The target is a c-type cytochrome from an unclassified Neptuniibacter.

Target sequence: MKLKMKLPLLVLPLLLGEAVYADSQATYQQKCMACHDNGVAGAPKMTDRGAWTARLAERGIEGLYTSALKGRKAMPPKGACFDCSDEQIKRVVDFMVKGN

Starting antibody Fv, with heavy chain (HC) and light chain (LC) each numbered sequentially: VH: QVQLVQSGAEVKKPGASVKVSCKASGFTSTDPLTHWVRQAPGQRLEWMGWIDTDDGSTIYDAKFQGRVTITRDTSASTAYMELSSLRSEDTAVYYCARIYGDGTPTYVWGQGTLVTVSS VL: DIVMTQSPDSLAVSLGERATINCKSSQSIAIGGFGITLLAWYQQKPGQPPKLLIYWGNILESGVPDRFSGSGSGTDFTLTISSLQAEDVAVYYCKQNFYRYTFGGGTKVEIK

Modelled complex:
């Protein structure tokens, strides 16, 4: 299920944080983990928090979104998630930047 | 030891162009961006743009779009910033900057290049 | 563009007293739902490039004295120097990296 950036106010607290996190985690596990858990083809590892902190400082969050959406080096556009929306990809990037 | 060394100070007339170089040494080979930031006397820092030294792609701040060109020479480990159609308001110290590459959010800054635009 | 507005423009504080510097962003600079605010604080002394003090709104950079702290959320942020020292005389800037890179106008801190 794809979630929009504009969520309903107050009435649905379970849908705000937990649904976005769970969706992002599932997308990461299905589409991104193969490369980002083990650093395949130079992918920054999910566990390497310094690498993500430095890349974020260098490129900004928009730079990271652009890399994920359009692909960069060995990373295909959207991590080859053919059915992911741009907003879904951005939320997975946010999830990966946070780490846990 | 990482460092960025910039070309020396320049004095220019209005309407001219200036090209500042920034030579990198000691950095590990990853996806380095070289940022260009300027500061006019008594003014805030202004981000001008960056170049991805790996593939040559650039992003410029809207204020400088059309006047700034950032390039690199990968064989010389050097980035260049060229600013055209200079005005007195372009008098500033111009810095290049790069992330250390040690996993920290800390930048290494060049020493700065003073560009003075006067008639 | 994201505009960063600092206040005050200058601040005179007695040695050992608290200095408080405010920064406002024209829009949210937080990563949605994850608690990371893309705000940094820099110290700049004359003739020097800026030095990072705080990143992600409240994380103290290594080697920076713990009298410096950052706080705030949403669009309103604060840098606090709990007990001003002579070496803290400088101009302080906030910076965002949520969309490109924008610095605040600066706050000059002086000893009263």
């Amino acid at each position: 299920m794809k979630l929009k950036m504009k969520l309903p106010l107050l009435v649905l607290p379970l849908l705000l944080g937990e649904a976005v996190y769970a969706d992002s985690q599932a997308t990461y596990q299905q589409k991104c983990m193969a490369c980002h858990d083990n650093g395949v083809a130079g992918a920054p590892k999910m566990t390497d928090r310094g690498a993500w902190t430095a890349r974020l400082a260098e490129r900004g969050i928009e730079g990271l979104y652009t890399s994920a959406l359009k692909g960069r080096k060995a990373m295909p556009p959207k991590g080859a998630c053919f059915d992911c929306s741009d907003e879904q990809i951005k939320r997975v990037v946010d999830f990966m930047v946070k780490g846990n | 030891q990482v460092q960025l060394v910039q070309s020396g100070a320049e004095v220019k007339k209005p309407g001219a162009s200036v090209k500042v170089s920034c030579k990198a040494s000691g950095f590990t080979s990853t996806d380095p961006l070289t940022h260009w930031v300027r500061q006019a006397p008594g003014q805030r820092l202004e981000w001008m743009g960056w170049i991805d030294t790996d593939d040559g792609s650039t992003i410029y701040d809207a204020k400088f779009q059309g006047r700034v060109t950032i390039t690199r020479d990968t064989s010389a480990s050097t980035a260049y910033m060229e600013l055209s159609s200079l005005r007195s308001e372009d008098t500033a110290v111009y810095y290049c900057a790069r992330i250390y590459g040690d996993g920290t959010p800390t930048y290494v800054w060049g020493q700065g290049t003073l560009v003075t635009v006067s008639s | 563009d994201i505009v960063m507005t600092q206040s005050p423009d200058s601040l005179a504080v007695s040695l050992g007293e608290r200095a408080t510097i405010n920064c406002k962003s024209s829009q949210s600079i937080a990563i949605g739902g994850f608690g990371i605010t893309l705000l940094a604080w820099y110290q700049q002394k004359p003739g020097q490039p800026p030095k990072l003090l705080i990143y992600w709104g409240n994380i103290l950079e290594s080697g920076v004295p713990d009298r410096f702290s950052g706080s705030g959320s949403g669009t309103d942020f604060t840098l606090t120097i709990s007990s001003l020292q002579a070496e803290d005389v400088a101009v302080y800037y906030c910076k965002q990296n949520f969309y490109r890179y924008t610095f605040g106008g600066g706050t000059k801190v002086e000893i009263k």

Every structure and binding outcome here is a computed prediction, with no measured affinity behind it.

Trial 1. HC Leu33 rests against target Glu58 and Arg59, and LC Tyr101 hydrogen-bonds to the target backbone from Glu58 to Gly60. What do HC L33N and LC Y101R do to the starting design?

Prediction: The variant is far less likely to bind, by the model, and has no reliable pose. Lost nonpolar contact or a positive charge near target Arg59 could be responsible. The starting design remains the template, the best so far.

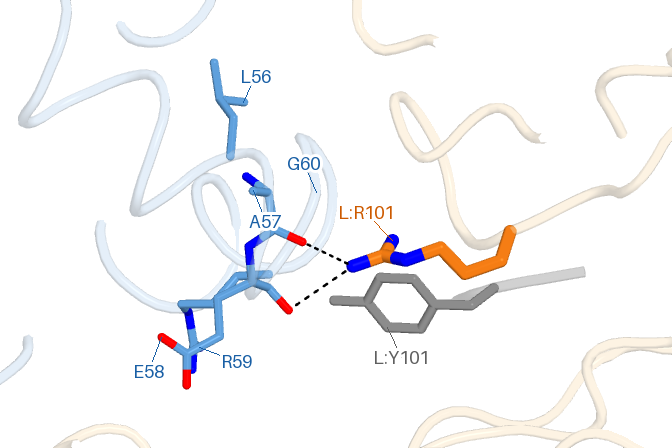
LC Y101R by target Leu56 to Gly60, with old side chains gray, new ones orange and target residues blue. Here and below, any dashes link polar atoms that lie close in one sampled model; the description keeps to bonds found in a majority of the models.

Trial 2. HC Tyr107, LC Asn97 and LC Tyr101 hydrogen-bond to the target backbone between Leu56 and Ile61, while LC Tyr99 leans on target Glu62. How does the template fare with HC Y107F and LC N97S, Y99S and Y101F?

Prediction: Affinity is expected to rise, and all four replacements enter the template. HC Phe107 contacts target Ala57, and LC Phe101 and HC Trp50 meet target Arg59. LC Ser97 keeps the backbone bond to target Ile61, and LC Ser99 gains a hydrogen bond to target Glu62. The lost hydrogen bonds seem dispensable, though no single replacement can be credited.

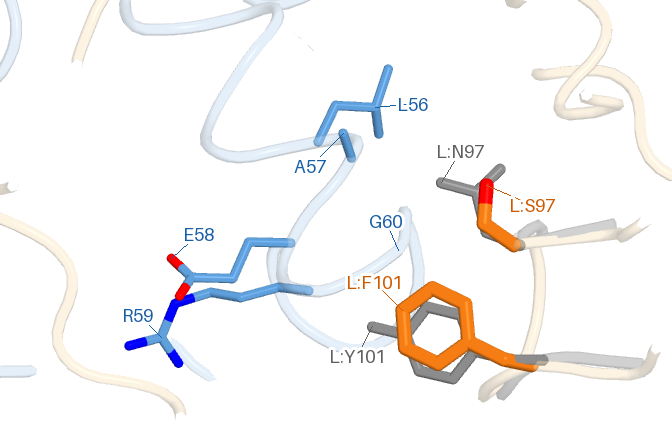
LC Y101F and N97S by target Leu56 to Gly60.

Trial 3. HC Trp50 lies against target Arg59, and HC Asp52 forms salt bridges with target Arg59 and Arg72. What follows from HC W50R and D52E?

Prediction: The calculation shows no real preference, so the template stays. HC Glu52 keeps both bridges, while HC Arg50 puts a like charge near target Arg59, which loses contact with LC Phe101. The retained acid may help offset that repulsion.

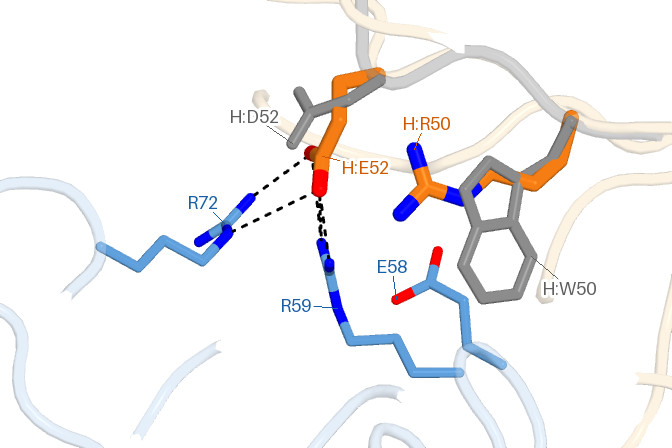
HC D52E and W50R by target Glu58, Arg59 and Arg72.

Trial 4. HC Asp31 pairs with target Arg59 but sits near the like-charged Glu58, which HC Leu33 and Ile99 both touch. LC Ile31 contacts target Ile61 and Asp94. What comes of HC D31W, L33Q and I99Y with LC I31F?

Prediction: Predicted affinity falls sharply, and the set is dropped. No dependable pose emerges to explain why, although three new aromatic rings could crowd the interface.

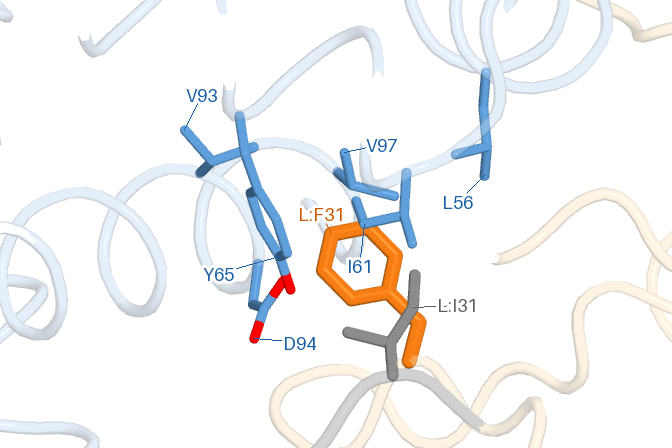
LC I31F, laid onto the earlier pose, by target Leu56, Ile61, Asp94 and Val97.

Trial 5. HC Leu33 contacts target Glu58 and Arg59. In CDR-H3, Gly103 skims target Gly50, Ala51 and Ala54, Pro105 meets target Thr53, and Phe107 meets target Ala57. How do HC L33H, G103E, P105T and F107R compare with the template?

Prediction: They are strongly disfavored by the calculation, which cannot place the antibody with confidence. New charges may suit this largely nonpolar face of the target helix poorly, and losing proline could loosen the loop. The template is unchanged.

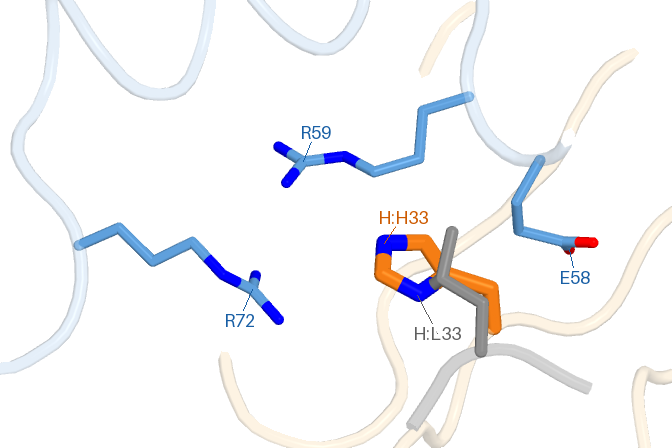
HC L33H by target Glu58, Arg59 and Arg72.

Trial 6. HC Gly103 and the framework residue LC Tyr55 only brush the target helix around Thr53. LC Ile31 touches target Ile61 and Asp94, and LC Phe34 touches target Asp94, Phe95 and Lys98. What is the effect of HC G103A with LC I31F, F34Y and Y55F?

Prediction: The set is predicted to diminish binding severely and is discarded. No trustworthy pose reveals the cause. LC I31F also appears in trial 4, which casts suspicion on a ring there without isolating it.

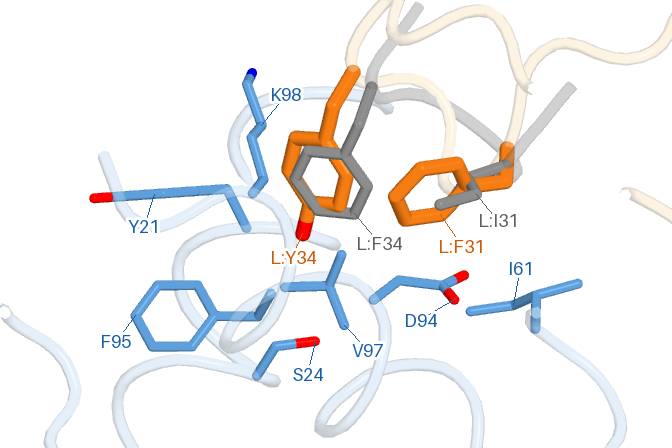
LC F34Y and I31F by target Ile61, Asp94, Phe95 and Lys98.

Trial 7. HC Asp54 forms salt bridges with target Arg72 and Lys73, and HC Ile99 touches target Glu58. LC Phe34 lies on target Asp94, Phe95 and Lys98, and LC Ser97 bonds backbone to backbone with target Ile61. What happens with HC D54L and I99L plus LC F34S and S97K?

Prediction: These are expected to reduce affinity, so the template stands. HC Leu99 adds contact with target Ala54, and LC Lys97 with target Ala57. However, HC Leu54 touches target Lys73 without pairing charges, and LC Ser34 has no lasting contact. The losses probably outweigh the gains.

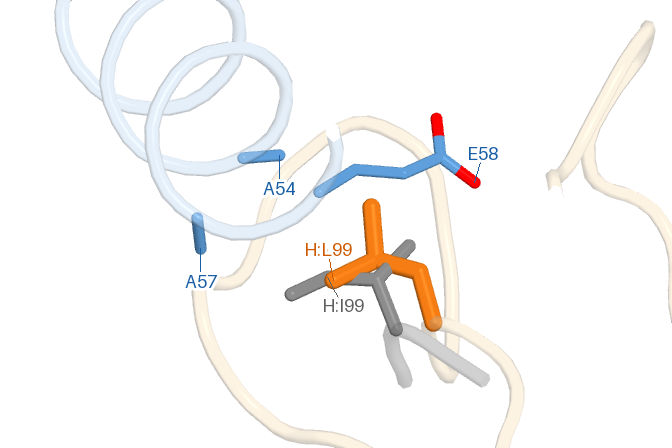
HC I99L by target Ala54, Ala57 and Glu58.

Trial 8. HC Phe107 covers target Ala57, and LC Phe34 meets target Asp94, Phe95 and Lys98. How does the model respond to HC F107I and LC F34L?

Prediction: Binding becomes much less likely, by the model, and the pose is uncertain. Both new side chains are hydrophobic, so ring shape or reach may matter at one or both sites. Neither is kept.

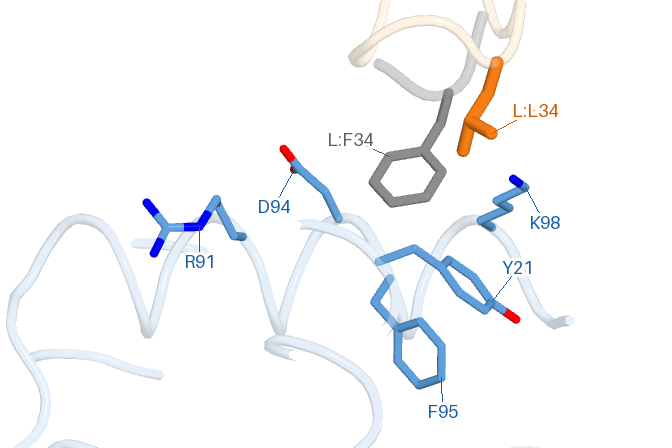
LC F34L by target Tyr21, Asp94, Phe95 and Lys98.

Trial 9. HC Thr30 makes a backbone hydrogen bond to target Lys73, and LC Ser97 makes one to target Ile61. What do HC T30Y and LC S97L bring?

Prediction: Predicted affinity is about level, and the template is retained. HC Tyr30 hydrogen-bonds to target Glu58 instead, while HC Asp31 loses its bridge to target Arg59. LC Leu97 reaches target Ala57 and keeps the backbone bond, which needs no particular side chain. Gains and losses may cancel.

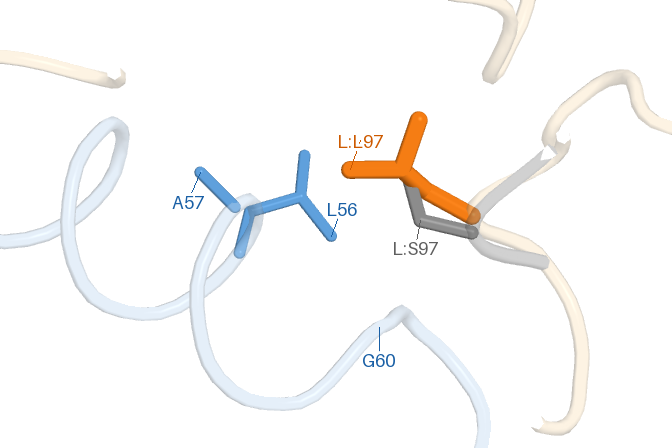
LC S97L by target Leu56, Ala57 and Gly60.

Trial 10. HC Pro32 grazes target Glu58, and LC Phe101 rests against target Arg59. Where do HC P32Y and LC F101E leave the design?

Prediction: The calculation heavily disfavors the pair, and it is set aside. HC Tyr32 still only grazes target Glu58, and LC Glu101 forms no salt bridge or other stable contact. HC Trp50, HC Phe107 and LC Ser97 also lose contacts. Together with trial 1, this suggests that LC position 101 suits a ring better than either charge.

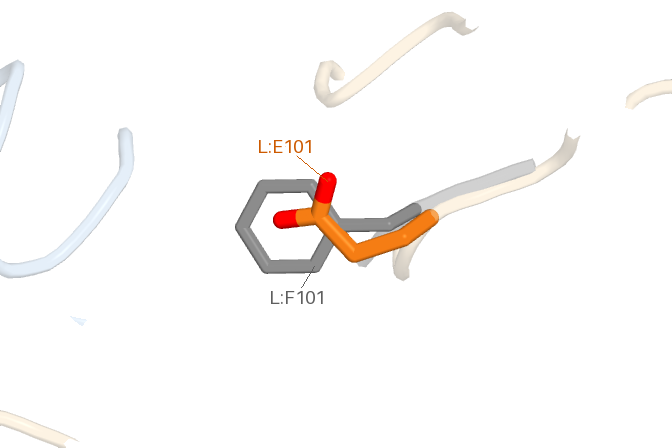
LC F101E, with the old binder laid onto the new pose and no target residue close enough to draw.

Trial 11. HC Asp31 bridges to target Arg59 while lying near the acidic Glu58, and HC Gly103 lightly touches target Gly50, Ala51 and Ala54. What results from HC D31L and G103N?

Prediction: The pair is predicted to boost binding, and both join the template. HC Leu31 settles against target Ala54, Arg55 and Glu58. HC Asn103 contacts target Gly50 and hydrogen-bonds to the backbone of Ala51. Relief of charge repulsion and a closer fit to the helix plausibly outweigh the contacts that target Arg59 loses with HC Asp31, HC Asp52 and LC Phe101.

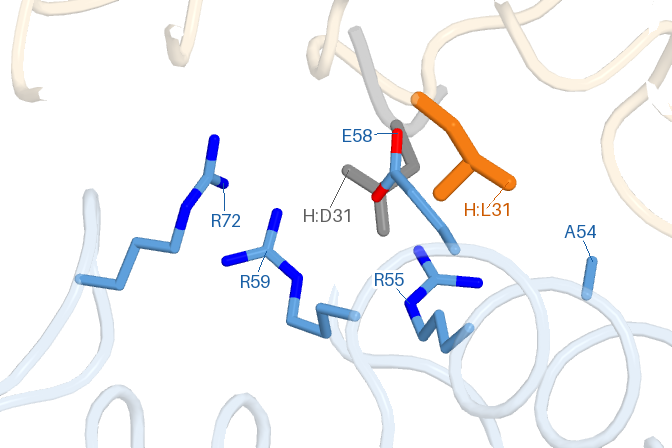
HC D31L by target Ala54, Arg55, Glu58 and Arg59.

Trial 12. LC Gly33 has no regular target contact, while LC Phe98 lies against target Ile61 and Glu62 and shares a backbone bond with the latter. What do LC G33L and F98Y change?

Prediction: Expected affinity hardly moves, and the template stays. LC Tyr98 reproduces the old contacts, so its hydroxyl seems to add little. LC Leu33 merely brushes target Leu16 and Gly17.

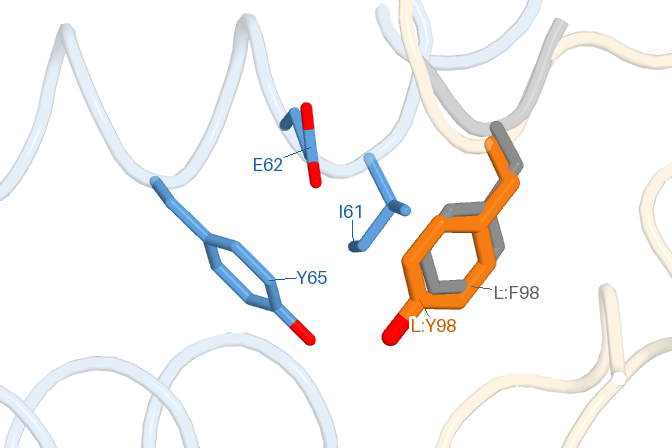
LC F98Y by target Ile61, Glu62 and Tyr65.

Trial 13. HC Trp50 touches target Arg59, and HC Asp52 pairs with target Arg72. HC Asp102 and Thr104 skim target Gly50 and Ala54. How do HC W50Q, D52N, D102E and T104N fare?

Prediction: Predicted affinity drops steeply, and none is adopted. HC Asn52 only grazes target Arg72, the other new residues make no lasting contact, and HC Asn103 loses its hold on the helix. Since trial 3 tolerates a different acid at HC position 52, losing that charge may contribute.

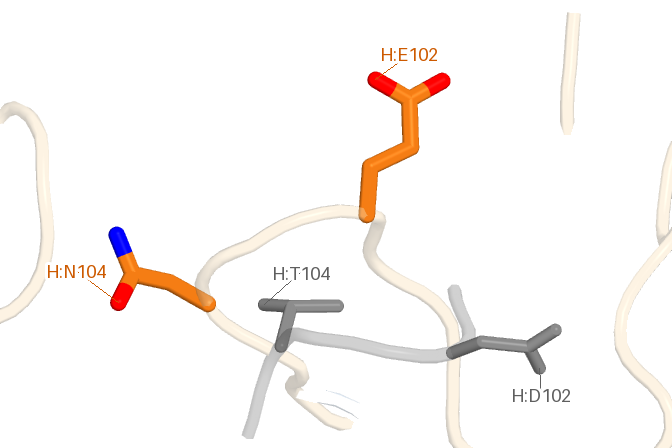
HC D102E and T104N, with the old binder laid onto the new pose and no target residue close enough to draw.

Trial 14. Neither HC Ser57 nor LC Gly33 touches the target consistently. What is the outcome of HC S57E and LC G33L?

Prediction: The variant is about as likely to bind, by the model, so the template holds. HC Glu57 finds no partner and LC Leu33 just brushes target Pro13, though HC Asp52 regains its bridge to target Arg59. Both replaced positions appear peripheral.

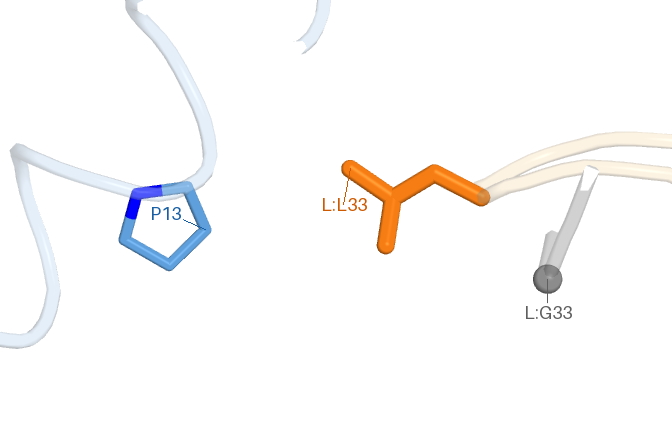
LC G33L by target Pro13, with the old binder laid onto the new pose.

Trial 15. HC Leu31 contacts target Ala54, Arg55 and Glu58, and HC Asn103 bonds to target Ala51. LC Ile31 touches target Leu56, Ile61 and Asp94, while LC Ile36 grazes target Val97. What follows from HC L31W and N103Y with LC I31T and I36F?

Prediction: The calculation disfavors them, and the template is kept. HC Trp31 extends to target Ala51, and LC Phe36 meets target Asp94, Val97 and Lys98. Yet HC Tyr103 lacks the hydrogen bond, and LC Thr31 no longer reaches target Leu56. The added surface apparently fails to compensate.

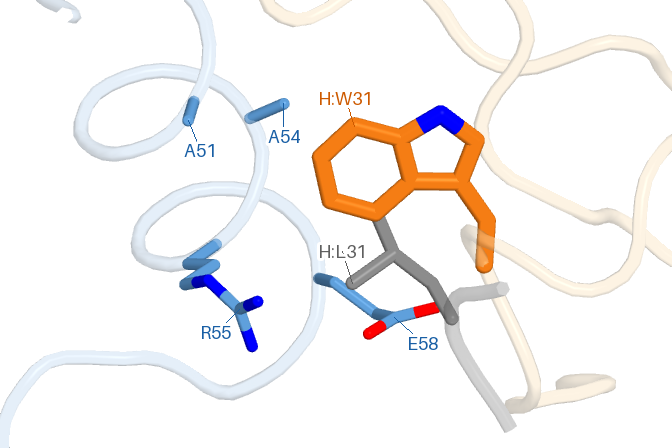
HC L31W by target Ala51, Ala54, Arg55 and Glu58.

Trial 16. HC Pro32 skims target Glu58, Arg59 and Arg72, HC Asn103 bonds to target Ala51, and HC Phe107 covers target Ala57. LC Ile31 contacts target Leu56, Ile61 and Asp94. What do HC P32V, N103E and F107W do alongside LC I31V?

Prediction: They are expected to reduce affinity greatly and are not retained. HC Val32 and Asp102 gain backbone bonds to target Glu58 and Ala51, respectively. But HC Glu103 and Trp107 hardly reach the helix, LC Val31 loses target Leu56, and HC Trp50 loses target Arg59. Poorer side-chain fit is a likely cause.

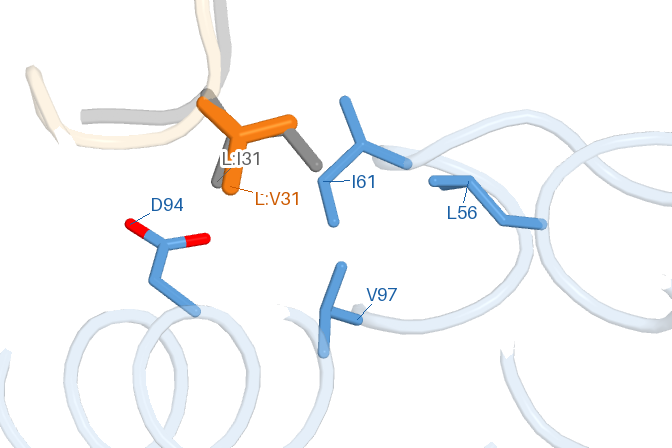
LC I31V by target Leu56, Ile61, Asp94 and Val97.

The best design overall comes from trial 11 and carries HC D31L, G103N and Y107F with LC N97S, Y99S and Y101F. It is far more likely to bind than the starting design, by the model, and its predicted interface is moderately confident.

Final sequence: VH: QVQLVQSGAEVKKPGASVKVSCKASGFTSTLPLTHWVRQAPGQRLEWMGWIDTDDGSTIYDAKFQGRVTITRDTSASTAYMELSSLRSEDTAVYYCARIYGDNTPTFVWGQGTLVTVSS VL: DIVMTQSPDSLAVSLGERATINCKSSQSIAIGGFGITLLAWYQQKPGQPPKLLIYWGNILESGVPDRFSGSGSGTDFTLTISSLQAEDVAVYYCKQSFSRFTFGGGTKVEIK

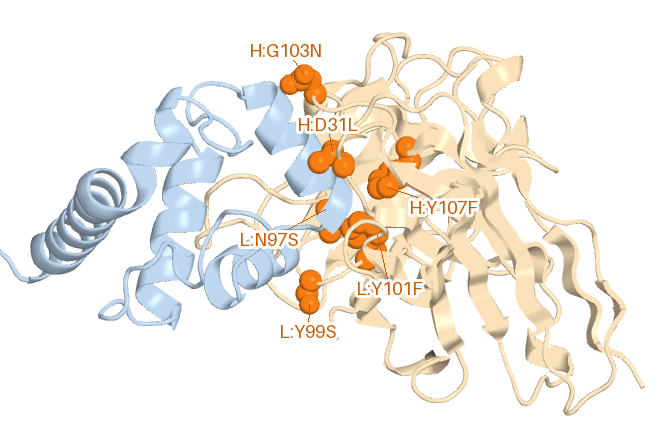
The final complex, with the target pale blue, the binder pale orange and side chains that differ from the start as orange spheres.

Against this target, the predictions favor nonpolar side chains along the stretch from Gly50 to Ile61. HC Leu31, Leu33, Ile99, Pro105 and Phe107 cover target Thr53 to Arg59, while LC Ile31, Leu38, Trp56 and Phe98 surround target Leu56 and Ile61. LC position 98 also tolerates tyrosine.

They also favor a few well-placed polar groups: HC Asn103 and His35 at the backbone of target Ala51 and Glu58, LC Ser99 at target Glu62, and acids at HC positions 52 and 54 facing target Arg72 and Lys73.

The calculations argue against charges at LC position 101 or HC positions 103 and 107, polar replacements for HC Leu33, and larger or smaller substitutes for LC Ile31. They likewise favor keeping phenylalanine at HC position 107 and LC position 34. Because every trial combines replacements, these preferences for individual positions remain inferences.